Mutating a nanobody against a Rhodobacterales DUF2794 protein

The target is a DUF2794 domain-containing protein from Rhodobacterales.

Target sequence: MTFTQLHQPFPEQVSFHRTELSVIMSLYGRMVAAGEWRDYGISSLRDFAVFSIFKRTAENPIYKIEKRPKLRMKQGQYALVGIDGQVLKRGNDLKSVLRVLERKLIRIVD

Starting nanobody, numbered sequentially along the chain: DVQLQASGGGSVQAGGSLRLSCVASQNVSDFFLVGWYRQVPGSQRERVALIAVDVINYAGSVEGRFTISRDNAKNSIYLQMNNLKPEDSAVYYCRAALTGDYWGQGTQVTVSS

Predicted starting complex, target first:
Amino acid sequence: MTFTQLHQPFPEQVSFHRTELSVIMSLYGRMVAAGEWRDYGISSLRDFAVFSIFKRTAENPIYKIEKRPKLRMKQGQYALVGIDGQVLKRGNDLKSVLRVLERKLIRIVD
Amino acid sequence: DVQLQASGGGSVQAGGSLRLSCVASQNVSDFFLVGWYRQVPGSQRERVALIAVDVINYAGSVEGRFTISRDNAKNSIYLQMNNLKPEDSAVYYCRAALTGDYWGQGTQVTVSS
């Protein structure tokens, strides 16, 4: 049988809020339309949530958007992570963290 | 928890049409992404069509032939497939994203020459 993700104890997982996913998915849809991204994944884990972006389905992600609430009072709860695991941007304003990716979209479209 | 049930697959001759349906356990207007994916055994699953917020996108191989839509009154997501080709044969999966990522169990489409 194919799917093996176990139901974790409710509500101890970190997940993206609806407003966060709306921002992420709007960017995702625009990047797919521009031909840049092929697929995504969403995972909710004990200490963080992650939105993974793939150039090819079922390969290593080229970007990860992470939410780690325990870092909110430090360097920020949101991070954009590159293919090699490097944190490209961190902060508490999700749109600001994702601005690097939106600059790529602007160059492609106008 | 969101449940998705896909149906409408079957066998059809090349040039024919099929309409796939995916019924959701909650209002489909709440999903930030709905989509259809397909997989041939031994290959990776590929995107066929999606609606992500206000963007609709199709794979190049199906553009102009397939149409994704949703019907909020019936909690359903559709894929209208026209002018089918043998290379469209695959298991088709519906997908929805809300706070999590949910998949239907798939429906087989087989297109004969």

Every structure and binding outcome here comes from computation, and none from an assay.

1. What does V55H do in the nanobody's CDR2? Result: it is a far poorer predicted binder than the starting design. Val55 rests against the target's Gly29 and Arg30, and with histidine there the model finds no reliable binding arrangement. A rigid ring may be hard to fit so close to the target helix. The starting sequence remains the working design.

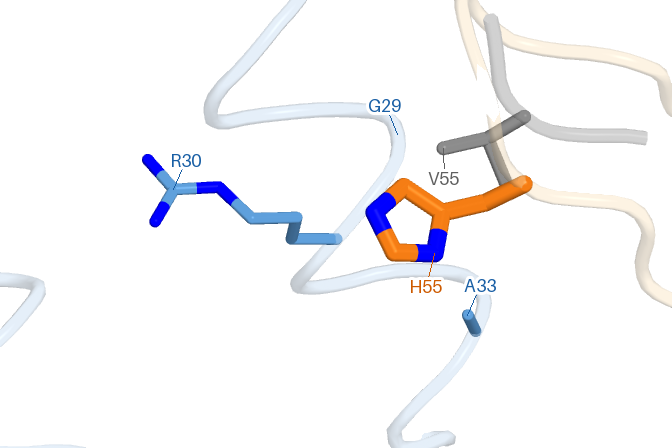
V55H beside the target's Gly29, Arg30 and Ala33, with the old side chain in gray, the new one in orange and target residues in blue. Throughout, dashed lines are the polar contacts of just the one model drawn; the text goes by what most predictions agree on, which may be fewer bonds.

2. How do L98M and G100K fare together in CDR3? Result: the pair is strongly disfavored by the calculation. Leu98 only grazes the target's Arg18 and Leu21, and Gly100 brushes its Ile42, yet the variant cannot be placed on the target with confidence. Losing glycine's flexibility or adding a positive charge near Arg18 could matter, but neither mutation can be singled out. Both are dropped.

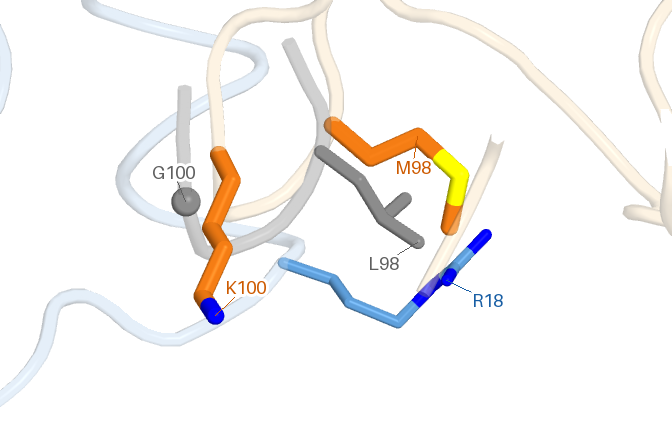
L98M and G100K, shown with the target's Arg18.

3. What happens with L33F in CDR1? Result: the mutation is expected to enhance affinity. Like leucine, phenylalanine sits against the target's Met25, Tyr28 and Tyr40, and its broad ring plausibly fills this hydrophobic, aromatic patch better. In the nanobody framework, Tyr37 gains a hydrogen bond to the target's Asp39, while Arg47 gains one to Tyr28 and loses contact with Val32. L33F joins the working design.

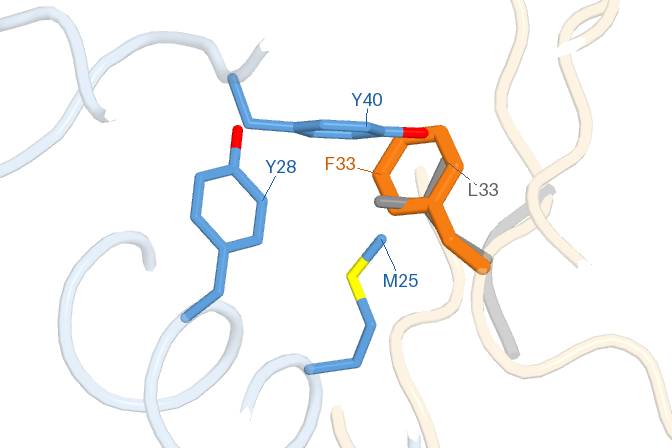
L33F among the target's Met25, Tyr28 and Tyr40.

4. What is the effect of R95D, at the base of CDR3? Result: it is predicted to be severely damaging. Arg95 forms a salt bridge with the target's Asp39, lies against Tyr40 and hydrogen-bonds to both that tyrosine's backbone and its side chain. With aspartate, no dependable complex emerges. The likely reason is that a short, negative side chain cannot reach the same partners and repels Asp39. Arg95 stays.

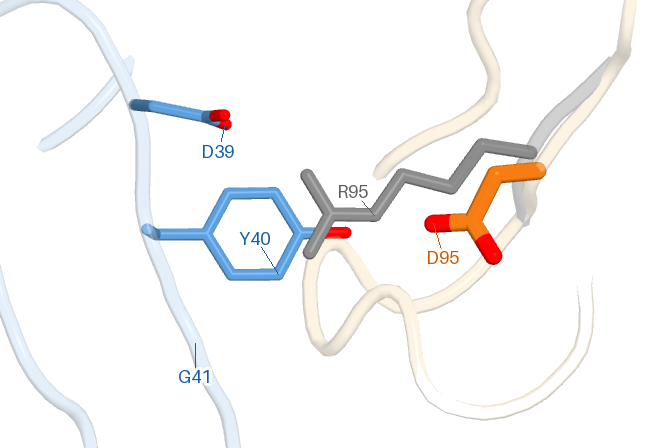
R95D, overlaid on the working design's pose, with the target's Asp39, Tyr40 and Gly41.

5. Further along CDR3, what does T99I change? Result: the variant underperforms badly in silico. Thr99 leans on the target's Arg18, whereas isoleucine makes only glancing contact with Ser15, Phe16 and Leu21. The nanobody also loses the hydrogen bond from Arg47 to the target's Tyr28, and those from Arg95 and Asp101 to the Tyr40 side chain. The larger, nonpolar residue may shift the loop and unsettle these distant contacts. Threonine is kept.

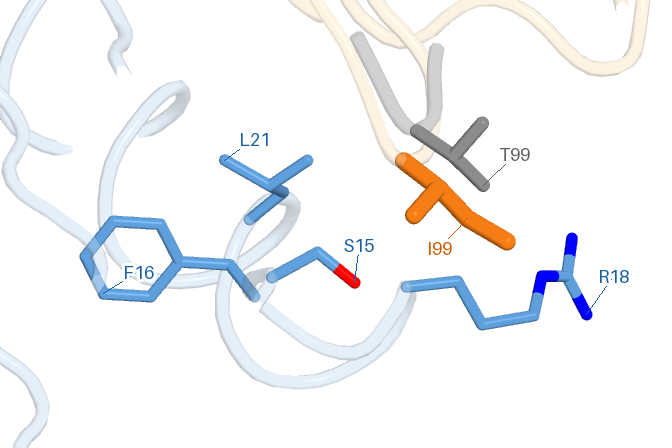
T99I near the target's Ser15, Phe16, Arg18 and Leu21.

6. How does L50M, in CDR2, compare with the working design? Result: it is a better predicted binder. Leu50 hardly reaches the target's Val32, but methionine settles against both Val32 and Tyr28. A longer, unbranched side chain probably bridges the gap while bending to fit. Elsewhere, the nanobody's Arg47 gains a salt bridge with the target's Asp39, and its Gln44 gains contact with Thr57. The working design now carries L33F and L50M.

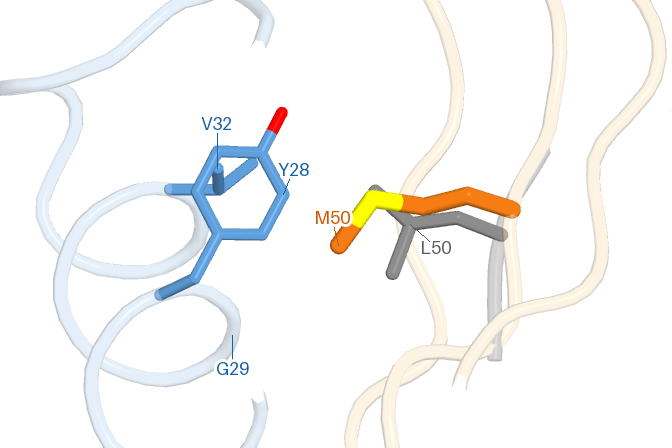
L50M facing the target's Tyr28, Gly29 and Val32.

7. What comes of F32Y in CDR1? Result: it is predicted to be tolerated, with little change either way. Phe32 lies along the target's Arg18, Leu21, Ser22 and Met25. Tyrosine adds a hydrogen bond to Arg18 and keeps the other contacts apart from Leu21, so the polar gain may simply offset a hydrophobic loss. The mutation is not carried forward.

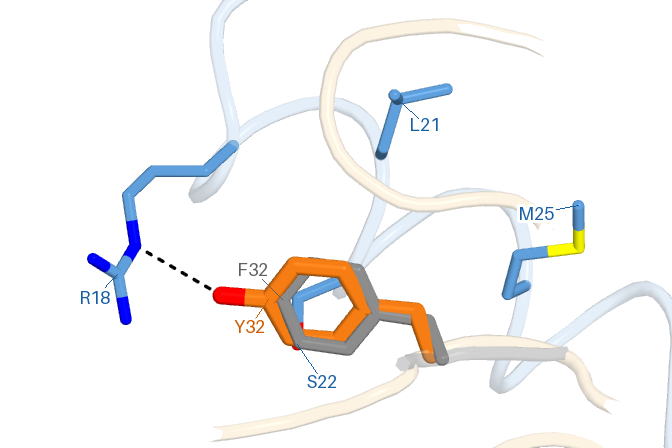
F32Y alongside the target's Arg18, Leu21, Ser22 and Met25.

8. Next door, what does F33E do? Result: the mutation is expected to reduce affinity sharply. Phe33 is nestled among the target's Met25, Tyr28 and Tyr40, and the glutamate variant yields no trustworthy model of the complex. Burying a carboxylate here would strip away its water without offering a positive partner, and the ring's packing would be lost too. Phe33 remains.

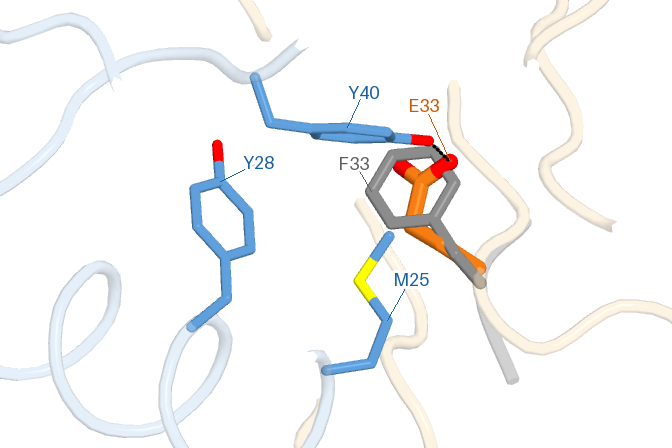
F33E with the target's Met25, Tyr28 and Tyr40.

9. How does the calculation treat A52F in CDR2? Result: it is heavily disfavored. Ala52 makes only light contact with the target's Met25, Tyr28 and Gly29, and with phenylalanine the nanobody's placement becomes uncertain. Light contact need not mean spare room: the alanine probably faces the helix too closely for a ring to fit. The working design is unchanged.

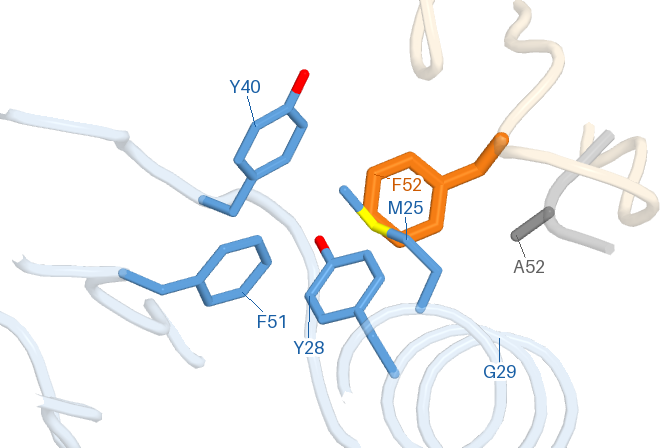
A52F and the target's Met25, Tyr28, Gly29, Tyr40 and Phe51.

10. What follows from R95K in CDR3? Result: the variant is a poorer predicted binder. Lysine preserves the salt bridge with the target's Asp39 but gives up arginine's hydrogen bonds and packing with Tyr40. The nanobody's Gln44 and Asp101 also lose contact with the target's Thr57 and Ile42, respectively. Charge seems to be only part of the job, since arginine's flat guanidinium group can engage Asp39 and Tyr40 at once. Arginine is retained.

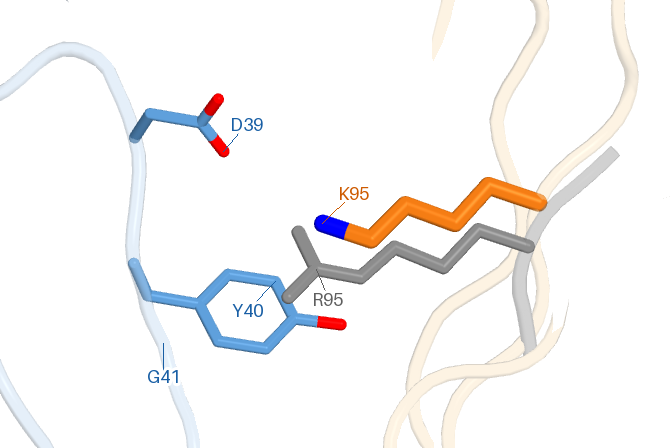
R95K next to the target's Asp39, Tyr40 and Gly41.

11. What about M50W in CDR2? Result: it underperforms by a wide margin in silico. Met50 fits against the target's Tyr28 and Val32, while the tryptophan variant has no convincing docked position. Both side chains are hydrophobic, so the likelier difficulty is shape, with the wide, rigid indole too much for a space that methionine can thread into. Met50 stays.

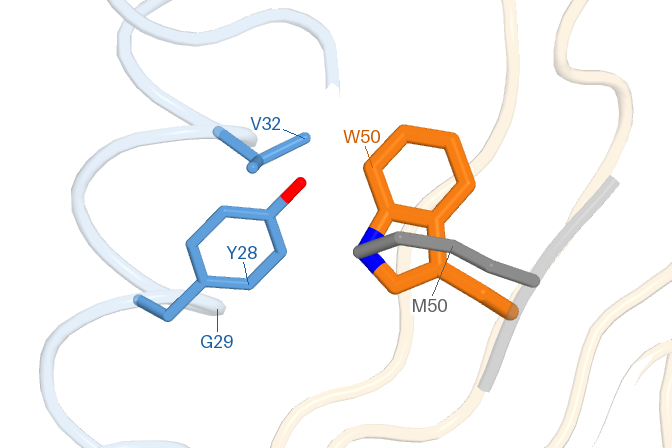
M50W by the target's Tyr28, Gly29 and Val32.

12. Where does V55Q, also in CDR2, leave the design? Result: predicted binding is essentially unchanged. In the working design, Val55 touches the target's Gly29, and glutamine keeps that contact while extending to Arg30. This suggests that the position accepts some length and polarity, and that a flexible chain can adjust where histidine's ring could not. The added contact brings no clear advantage, so valine is kept.

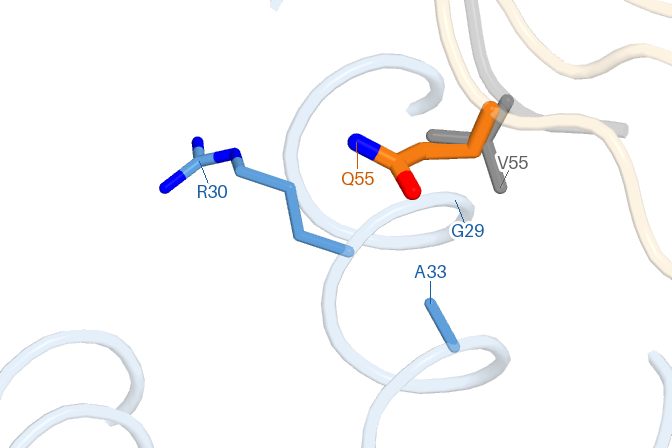
V55Q near the target's Gly29, Arg30 and Ala33.

13. Back in CDR1, what is the outcome of F33M? Result: the mutation is predicted to be highly damaging. Methionine still meets the target's Met25 and Tyr40 but loses Tyr28. The nanobody's Arg47 also loses its hydrogen bond to Tyr28, and its Tyr37 and Gln44 no longer rest against the target's Asp39 and Thr57, respectively. Given the order of phenylalanine over leucine, and these losses, the site appears to favor a broad ring over hydrophobicity alone. Phe33 is retained.

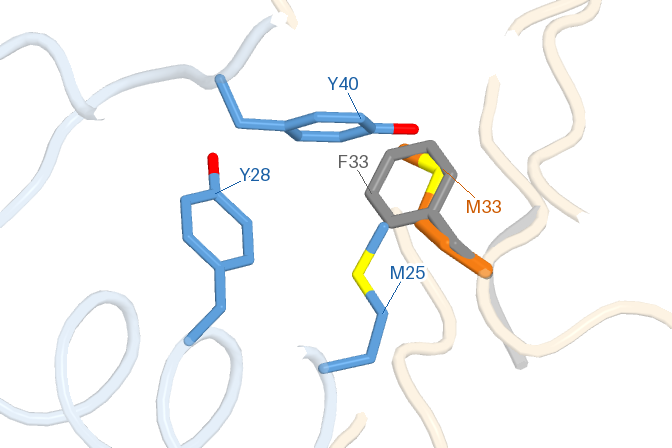
F33M among the target's Met25, Tyr28 and Tyr40.

14. How does R95Q perform in CDR3? Result: a large drop in affinity is expected. Glutamine can donate hydrogen bonds, but it is shorter than arginine and cannot form the salt bridge with the target's Asp39. The model no longer settles on a binding mode. Read alongside aspartate and lysine, this suggests that positive charge holds the site together and that arginine's bonds to the target's Tyr40 add to it. Arg95 remains.

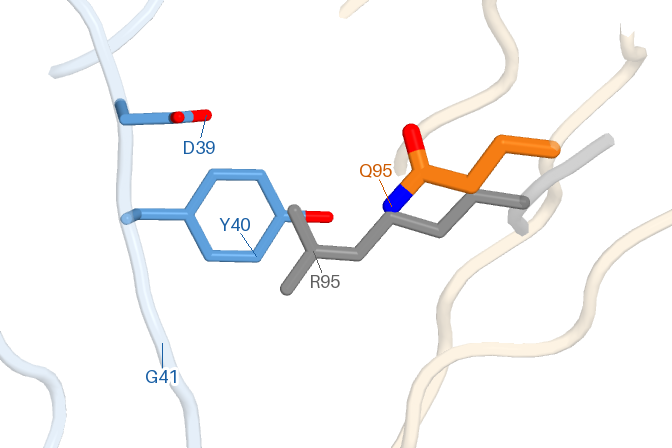
R95Q beside the target's Asp39, Tyr40 and Gly41.

15. What does D101L do near the end of CDR3? Result: the calculation strongly disfavors it. Asp101 hydrogen-bonds to the target's Tyr40 and lies against both Tyr40 and Ile42. Leucine keeps the packing and adds Gly41, but cannot make the hydrogen bond. The nanobody also loses Arg95's bond to the Tyr40 side chain, along with Arg47's salt bridge and Tyr37's packing at the target's Asp39. Aspartate probably helps organize this polar network, and it stays.

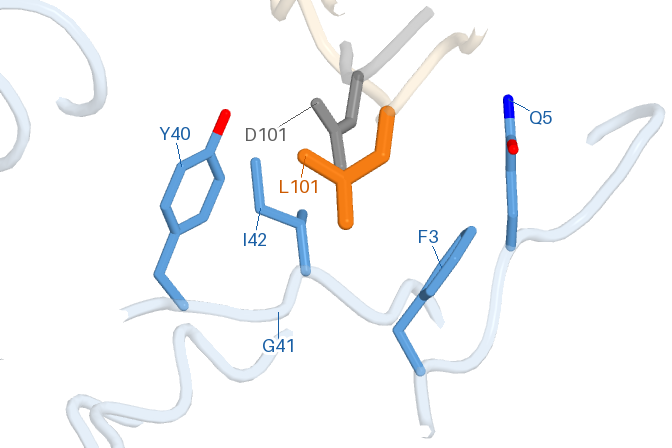
D101L with the target's Phe3, Gln5, Tyr40, Gly41 and Ile42.

16. What is the effect of M50F in CDR2? Result: the variant is a much poorer predicted binder. Phenylalanine keeps the target's Val32 but trades Tyr28 for Gly29. The nanobody's Val53 and Val55 gain contact with the target's Ser22 and Arg30, respectively, while its Tyr37 lets go of Asp39 and its Arg47 loses the hydrogen bond to Tyr28. As with tryptophan, a rigid ring seems to fit poorly, here perhaps tilting the framework away from the target. Methionine is kept.

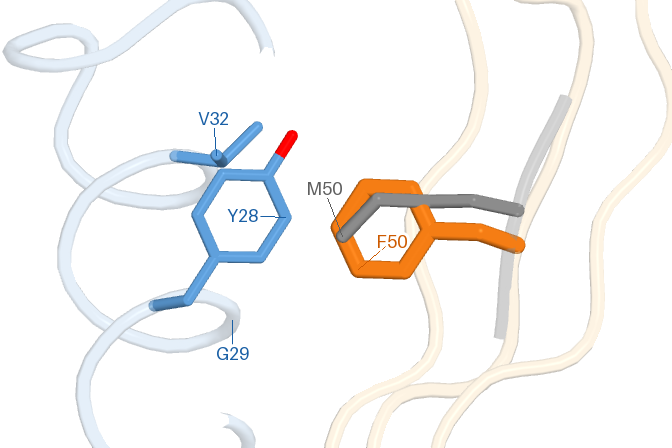
M50F facing the target's Tyr28, Gly29 and Val32.

17. How do F32L in CDR1 and N57H in CDR2 fare as a pair? Result: the variant outperforms the working design in silico. Leu32 keeps phenylalanine's contacts with the target's Arg18, Leu21, Ser22 and Met25, and His57 rests on Val32 as asparagine did. The nanobody's Asp30 gains a hydrogen bond from its backbone to the target's Arg18, perhaps because CDR1 sits a little differently. The contacts otherwise explain little, and neither mutation can be credited alone. Both are carried forward.

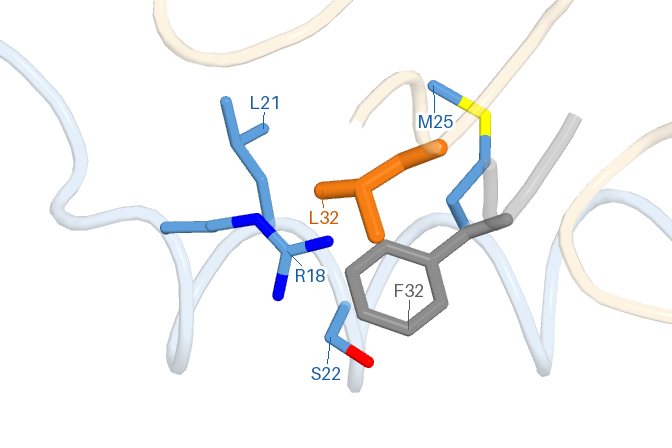
F32L along the target's Arg18, Leu21, Ser22 and Met25.

The best design overall carries F32L, L33F, L50M and N57H. It is a far better predicted binder than the starting nanobody, and its interface is modelled with confidence.

Final sequence: DVQLQASGGGSVQAGGSLRLSCVASQNVSDFLFVGWYRQVPGSQRERVAMIAVDVIHYAGSVEGRFTISRDNAKNSIYLQMNNLKPEDSAVYYCRAALTGDYWGQGTQVTVSS

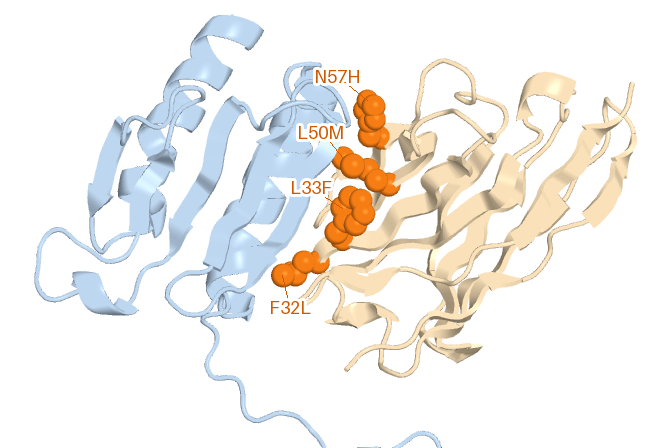
The final complex, with the target in pale blue, the nanobody in pale orange and the side chains that differ from the start as orange spheres.

So what does this target want from a binder? Along its helix, from Arg18 to Val32, the predictions favor hydrophobic side chains of well-matched shape. Phenylalanine is preferred at nanobody position 33, against the target's Met25, Tyr28 and Tyr40, and flexible methionine at position 50, against its Val32. Position 32 accommodates leucine, phenylalanine or tyrosine, and position 55 accepts valine or glutamine. Leu32 and His57 are supported as improvements only together.

At the target's Asp39 and Tyr40, the predictions favor a polar network. Nanobody Arg95 engages both residues, Asp101 hydrogen-bonds to Tyr40, and the framework's Tyr37 and Arg47 hold Asp39, although those framework positions are not varied here. Thr99 is worth keeping beside the target's Arg18.

The calculations argue against the aromatic rings tried at nanobody positions 50, 52 and 55, against glutamate or methionine at 33, and against replacing Arg95, even with lysine. They also disfavor the hydrophobic swaps at 99 and 101 and the combination of L98M with G100K. An extra contact is predicted to be a poor trade when it costs the hydrogen bonds to the target's Tyr28, Asp39 or Tyr40.